# A nanobody interface on a SnoaL-like polyketide cyclase

A phenylalanine in a loop stood out at this site on the SnoaL-like polyketide cyclase from Actinomycetes, with hydrophobic side chains of the starting nanobody's CDR3 gathered against it.

Target sequence: MIKDVVKRFYDEVLNVGDLDVADEIVGPEFAPRGGSVRGPEALKQTARYLRNAIPDLRFDIEDLIAEGDRVAIRWTLRGTHEGDFFGFPATGRPLEVRACVVFRLEDGKVAEIWPVIDSSSLPRAA

Starting nanobody: QWQLVESGGGLVQAGGSLRLSCTASGFIFSELYLGWYRQTAGNEREWVALILSSGEAHYADSVKGRFTISRDNAKNTVYLQMNSLKPEDTAVYYCTAVDINGGLPGRLYWGQGTPVTVSS

Structure prediction before any mutation:
């Protein structure tokens, strides 16, 4: 059940670009560290920025594990590096970025995330 | 609430040097990637340099050998040492940050910019 919410976070909002789904699955107090935007709009802004950098982006889910109110996901983000991404300018090259993210859900909606990006998989300047 | 505040811009003669500073607050500074972009009138912003959380530095070809990016995690500050300045280096310089694990992957945060003018 809570795995489905996390799947929709990636498959529908990020992969497909169906931003209205964020209103269904993201809690009102969700906020990334250092950001002032809260709730579904925080995910929508992320989706827009990622699509601008990687127009053909796809998150591939490698592992998805749930226990209690937590979901751990391991993913690979693929696509073509066409805009500024993680502080690197567009290289025009394929991306293969790996991460693990822990989600906390509250009342069936995303309340908090703790991402850990594999920095060795990030692009380097051309 | 995060902030990126640049300083150190100004007017300098060709061949001269300037050191730009950018102080970050509202982040876990040691986890940031920090960088600099620049913009001339009528043009797109141009990437200049990036320093990773590890201290690994990357540069645009146009500045390699002349510019050095560095960081002081104790002062929450990133620096751009600009040597052998050319009139072509005239631009507004913007500090940037990426909070790798902040929940908004890939997003750049931008300062307000500091102008640099290199006279011939």
């Amino acid at each position: 059940m809570i795995k489905d919410v996390v799947k929709r976070f990636y498959d529908e909002v990020l992969n497909v670009g169906d931003l209205d789904v964020a209103d269904e699955i993201v809690g009102p107090e969700f906020a990334p560290r250092g950001g002032s935007v809260r709730g579904p709009e925080a995910l929508k802004q992320t989706a827009r920025y990622l699509r601008n950098a990687i127009p053909d982006l796809r998150f591939d889910i490698e592992d998805l594990i749930a226990e209690g109110d937590r979901v751990a996901i391991r993913w690979t983000l693929r696509g073509t590096h066409e805009g500024d991404f993680f502080g690197f300018p567009a290289t025009g090259r394929p991306l293969e970025v790996r991460a693990c993210v822990v989600f906390r859900l509250e009342d069936g909606k995303v309340a908090e995330i703790w991402p850990v990006i594999d920095s060795s998989s990030l692009p380097r300047a051309a | 609430q995060w902030q990126l505040v640049e300083s150190g811009g100004g007017l300098v003669q060709a061949g001269g040097s300037l050191r730009l500073s950018c102080t970050a607050s509202g982040f876990i500074f040691s986890e940031l990637y920090l960088g600099w972009y620049r913009q001339t009138a009528g043009n797109e912003r141009e990437w200049v340099a990036l320093i990773l959380s590890s201290g690994e530095a990357h540069y645009a070809d146009s500045v390699k050998g002349r510019f050095t990016i560095s960081r002081d995690n104790a002062k929450n500050t990133v620096y751009l040492q600009m040597n052998s300045l050319k009139p072509e280096d005239t631009a507004v310089y913007y500090c940037t940050a990426v909070d790798i694990n902040g929940g908004l992957p890939g997003r750049l945060y931008w300062g307000q910019g500091t102008p640099v003018t290199v006279s011939s």

That phenylalanine was the target's F86. Numbering runs sequentially along each chain and follows no antibody scheme. All structures and changes in binding described here were computed, not measured. Each variant was made from the best design so far and compared with it.

## CDR2 and the edge of CDR1

L50V shortened a CDR2 leucine that rested against the target's G87 and F88. The variant was predicted to bind about as well, and leucine was kept. Valine still reached F88 but not G87, a loss perhaps offset by new contacts from the binder's W2 to the target's G34 and from the binder's L52 to the target's R124.

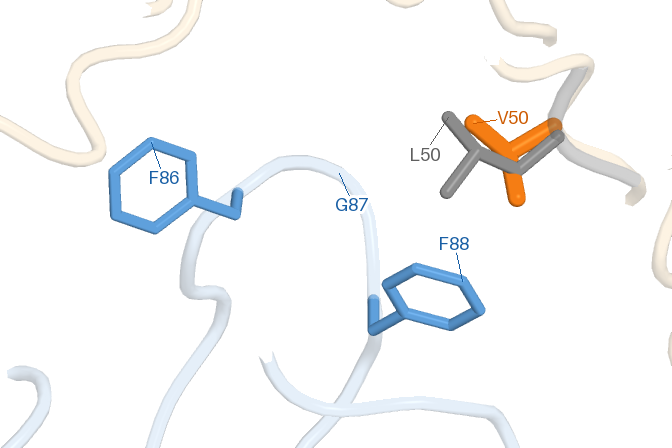
L50V beside the target's F86, G87 and F88, with the old side chain gray, the new one orange and target residues blue. Each close-up shows one of several predicted models, with close polar atoms joined by dashes; the discussion ignores those that don't recur across predictions.

G26M added a long side chain at a CDR1 position with no lasting target contact. Computed binding was essentially unchanged, so glycine stayed. Methionine found no steady partner either, suggesting that this position lay outside the interface.

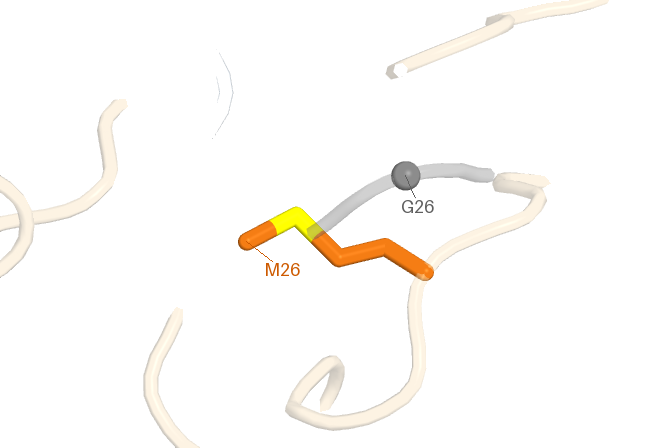
G26M, with no target residue near enough to be drawn.

## CDR3 and the target's helices

G102P replaced a CDR3 glycine whose backbone formed a hydrogen bond with that of the target's R33. The substitution was computed to be unfavorable and was dropped. Proline only grazed the target's P32, R33 and P115, while the binder's Y37, W47 and N101 lost hydrogen bonds to the target. Its ring probably constrained the loop without burying much surface in return.

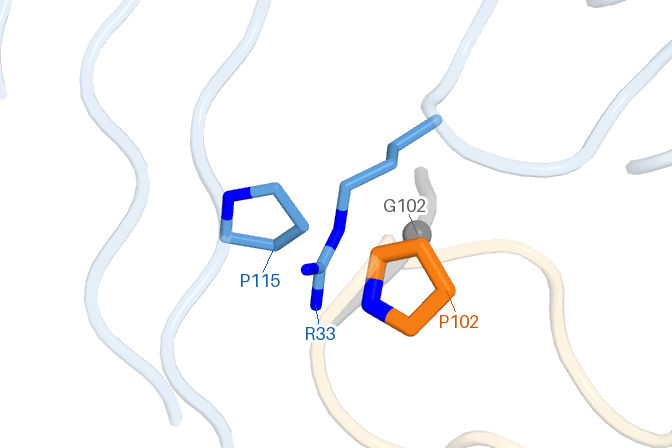
G102P near the target's R33 and P115.

G102F put an aromatic ring in place of the same glycine, the backbone partner of the target's R33. This variant was predicted to bind better and became the best design so far. The pose shifted, and phenylalanine settled among the target's F9, F30, A42, L43 and I113. Filling this hydrophobic pocket apparently outweighed the losses, which included the salt bridge from the binder's D99 to the target's R33.

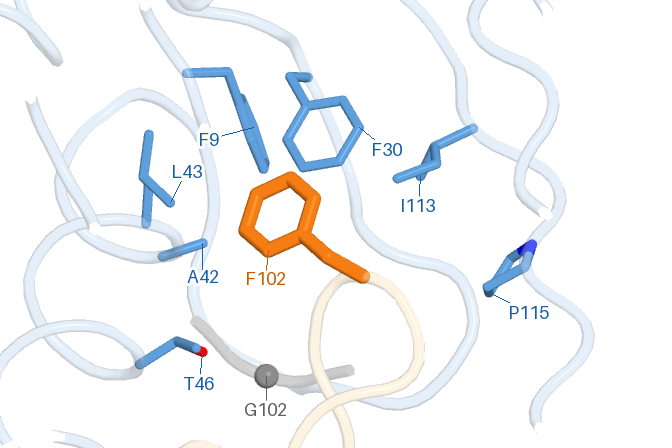
G102F among the target's F9, F30, A42, L43 and I113, with the old binder laid onto the new pose.

G106A added a methyl group to a CDR3 glycine that brushed the target's Q45, T46 and Y49. The result was expected to be a much weaker binder and was set aside. Alanine pressed against T46 and Y49, but the pose moved, and the binder's E31 and I100 lost contact with the target's G34, as did N101 with the target's A42 backbone. That rearrangement may have cost more than the methyl gained.

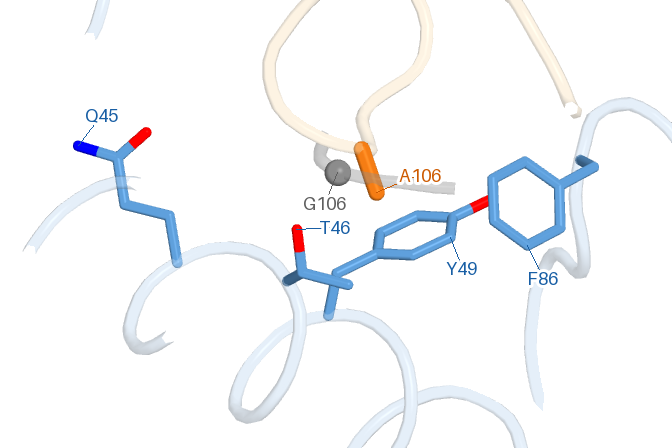
G106A beside the target's Q45, T46, Y49 and F86.

I100A trimmed a CDR3 isoleucine that lay against the target's F86 and shared a backbone hydrogen bond with its G34. Predicted binding was worse, so isoleucine remained. Alanine held no steady target contact, most likely because it was too short to reach the F86 ring.

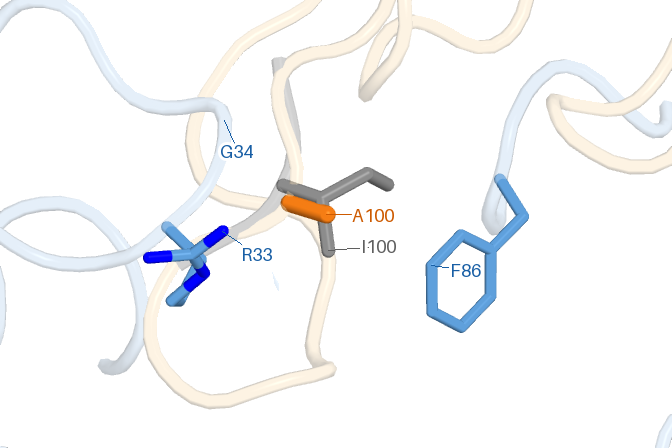
I100A with the target's R33, G34 and F86.

G106S placed a small polar side chain where the binder's glycine skimmed the target's Q45, T46 and Y49. It was computed to be favorable and was carried forward with G102F. Serine sat against Q45 and T46 without the change of pose seen with alanine, although the binder's I100, N101 and P105 lost hydrogen bonds. A hydroxyl may suit these polar neighbors better than a bare methyl, but the contacts did not fully explain the difference.

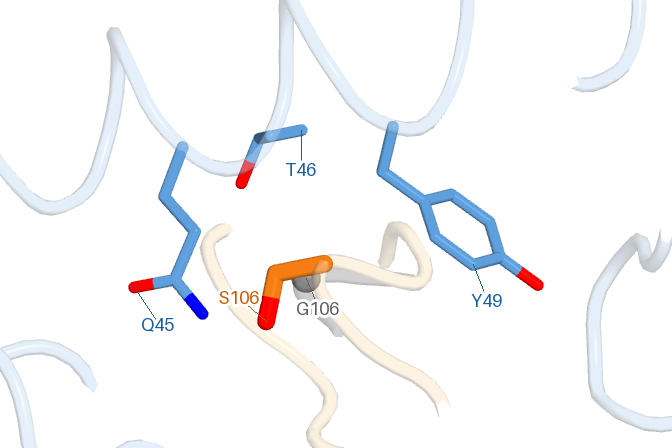
G106S beside the target's Q45, T46 and Y49.

F102Y added a hydroxyl to the binder ring lodged among the target's F9, F30, A42, L43 and I113. The variant was predicted to bind worse, and phenylalanine was retained. Tyrosine reached the target's P32 but lost F9 and L43. The nonpolar pocket probably accommodated the hydroxyl poorly, since burying one is costly without a hydrogen-bonding partner.

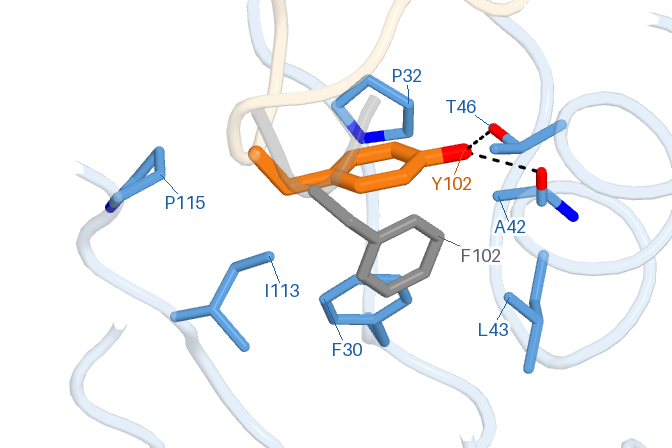
F102Y among the target's F30, P32, A42, L43 and I113.

## Around the target's D84 and F86

Y33T exchanged a CDR1 tyrosine, which leaned on the target's F86, for a small branched residue. This was expected to give a weaker binder and was not kept. Threonine still touched F86, so no lost partner accounted for the result, though it plausibly covered less of the ring than tyrosine had.

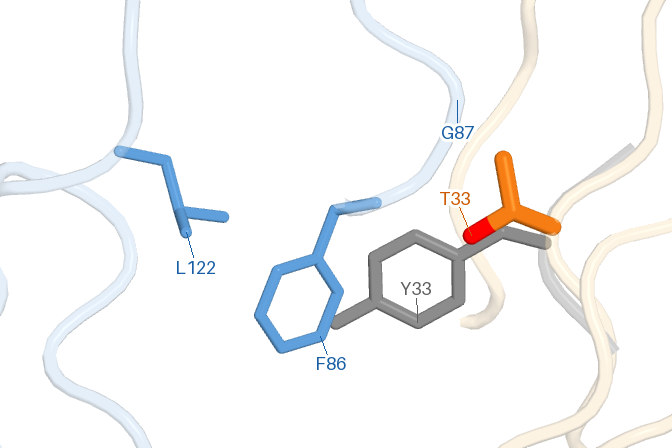
Y33T near the target's F86, G87 and L122.

L108W enlarged a CDR3 leucine that lay against the target's D84. The substitution was computed to be unfavorable, leaving leucine in place. Tryptophan met the same aspartate and gained no other partner. More hydrophobic bulk was probably a poor match for a charged carboxylate.

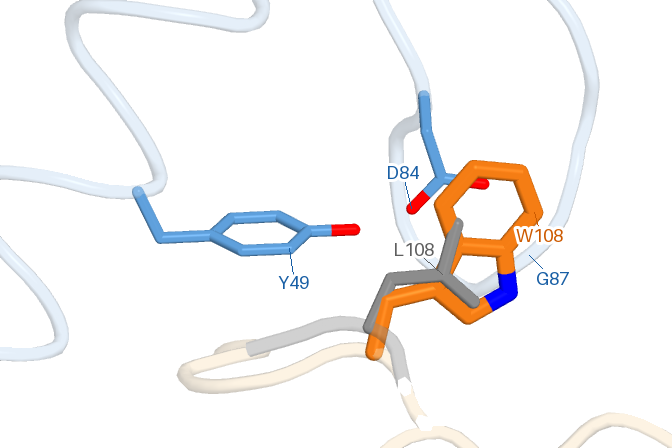
L108W with the target's Y49, D84 and G87.

L108K swapped that leucine, next to the target's D84, for a positively charged residue. Binding was predicted to be better, and the substitution joined G102F+G106S in the best design so far. Lysine preserved the packing against D84 and added a salt bridge to it. The likely advantage was that its hydrocarbon stem stood in for leucine while its amino group paired with the acid.

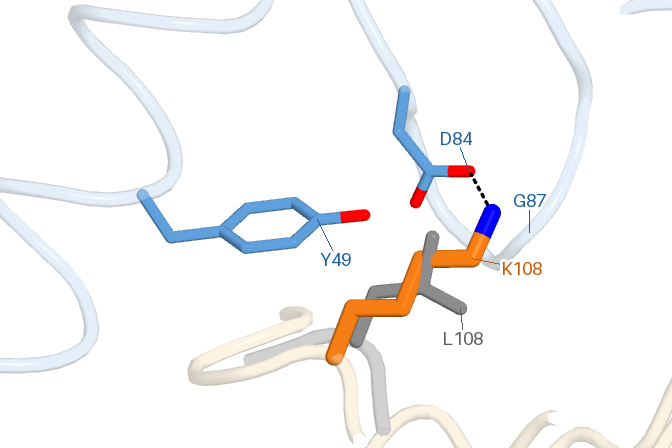
L108K with the target's Y49, D84 and G87.

## The middle of CDR3

G103V introduced a branched side chain at a binder glycine in light contact with the target's F86, P115 and I117. The variant was predicted to bind far worse and was discarded. No reliable pose emerged, so valine's contacts could not be assigned. The loop may have needed glycine's small size or its unusual backbone freedom here.

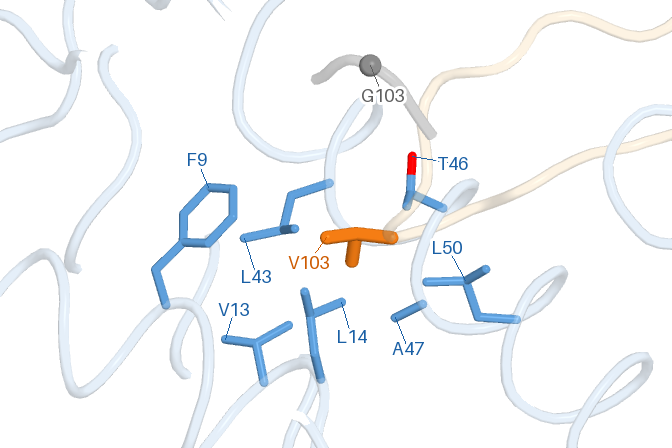
G103V laid onto the earlier design's pose, with the target's F9, V13, L14, L43, T46, A47 and L50.

P105Y replaced a binder proline nestled among the target's Y49, L50, F85 and F86. It was computed to be strongly unfavorable, and proline stayed. In a shifted pose, tyrosine touched the target's T46 and Y49 but not L50, F85 or F86, and the binder's I28 and E31 left the target's G34. Proline probably both fitted this recess and held the loop in shape.

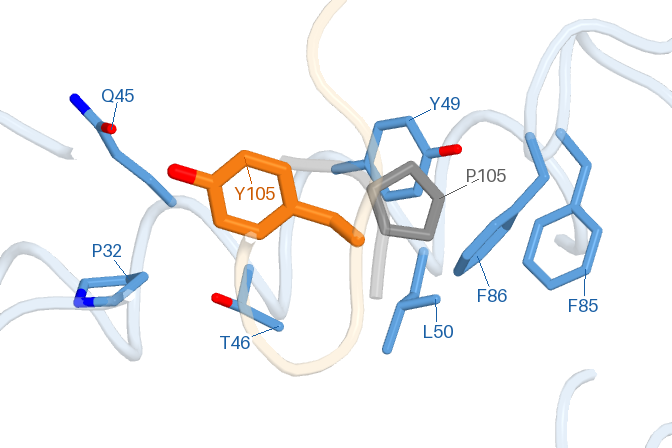
P105Y among the target's T46, Y49, L50, F85 and F86.

N101R lengthened a binder residue that contacted the target's P32 and formed a hydrogen bond with its A42 backbone. The expected result was a weaker binder, so asparagine was kept. Arginine retained P32, reached the target's G35 and V37 and made a hydrogen bond to its Q45. However, the A42 bond disappeared and the binder's S106 lost its contact with Q45, suggesting that the new interactions displaced more useful ones.

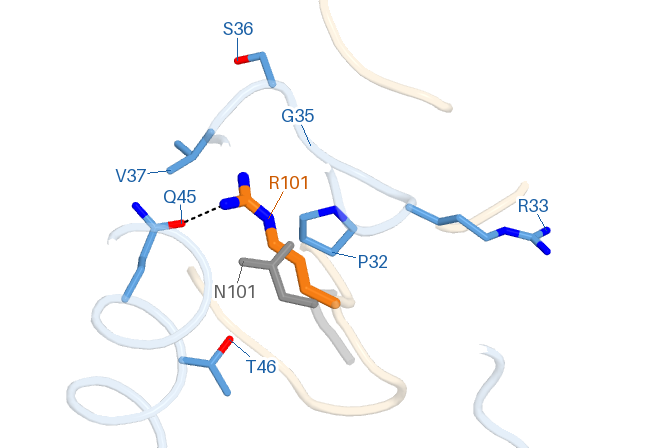
N101R near the target's P32, G35, V37 and Q45.

G103N put a polar amide at the binder glycine that lightly met the target's F86, P115 and I117. Predicted binding was far worse, and glycine again remained. Asparagine made closer contact with P115 and I117, while the binder's I28 lost the target's G34. These modest changes did not explain so large a penalty, but together with G103V they suggested a position with little tolerance for a side chain.

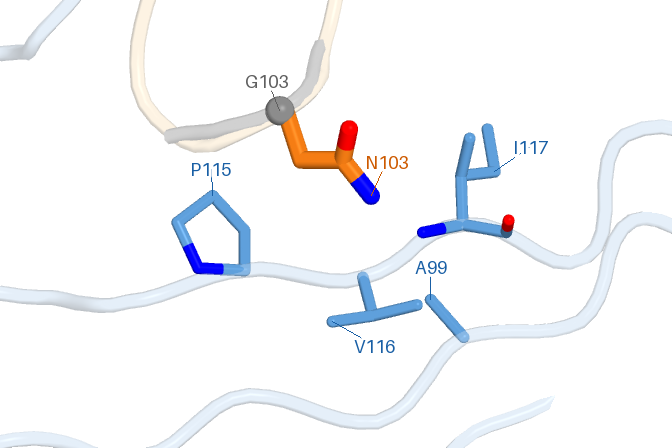
G103N beside the target's A99, P115, V116 and I117.

R107D reversed the charge of a binder residue that only glanced off the target's Y49. The variant was expected to be a much weaker binder and was not pursued. Aspartate made faint contact with the target's Q45 and Y49, and the binder's N101 lost its hydrogen bond to the target's A42 backbone. Direct contacts explained little; the cause may have been a disturbed loop or longer-range repulsion from the target's acidic residues.

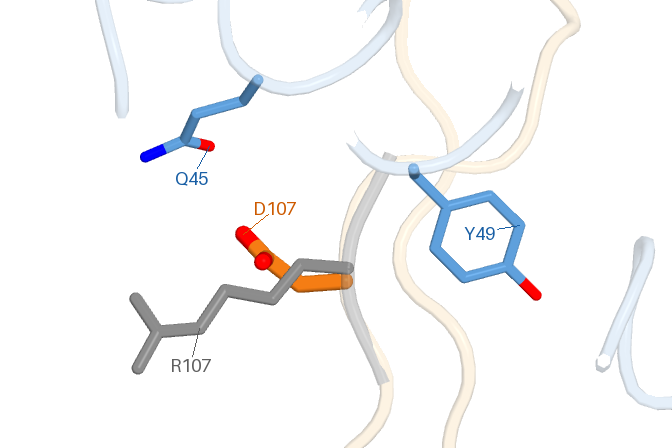
R107D near the target's Q45 and Y49.

## CDR1 beside the target's G34

I28T made a CDR1 residue that rested on the target's G34 smaller and more polar. It was computed to be roughly neutral, and isoleucine was retained. Threonine kept the G34 contact, which suggested that either branched side chain could serve there.

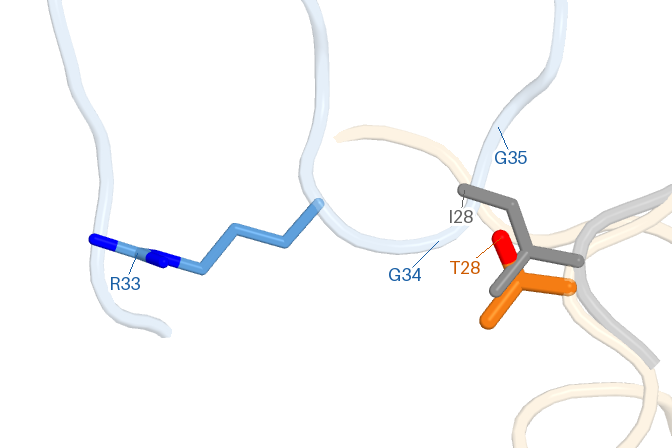
I28T beside the target's R33, G34 and G35.

## The whole interface

The best design overall carried G102F+G106S+L108K. It was predicted to bind far better than the starting nanobody, and its interface was modelled with confidence.

Final sequence: QWQLVESGGGLVQAGGSLRLSCTASGFIFSELYLGWYRQTAGNEREWVALILSSGEAHYADSVKGRFTISRDNAKNTVYLQMNSLKPEDTAVYYCTAVDINFGLPSRKYWGQGTPVTVSS

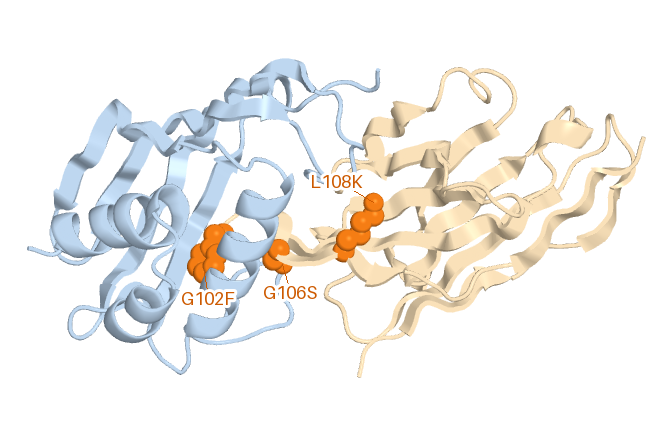
The final complex, with the target pale blue, the binder pale orange and the side chains that differ from the start as orange spheres.

The predictions favored an interface carried mainly by a hydrophobic CDR3. The binder's position 102 preferred phenylalanine for the pocket lined by the target's F9, F30, A42, L43 and I113. Around the target's F86, the preferred binder residues were compact P105, aliphatic I100 and aromatic Y33. The binder's L104 lay against the target's T46, L50, F59 and W75, but its contribution was not tested.

Polar parts of the target favored matching chemistry: a small serine at binder position 106 beside the target's Q45, and lysine at 108 paired with the target's D84. The binder's N101, G103 and R107 were best left in place, whereas its positions 26, 28 and 50 tolerated the substitutions tried.

On the binder, the predictions argued most strongly against side chains at 103, a bulky aromatic at 105, alanine at 106 and a negative charge at 107. They also disfavored proline or tyrosine at 102, arginine at 101, tryptophan at 108, and shrinking Y33 or I100 where they met the target's F86.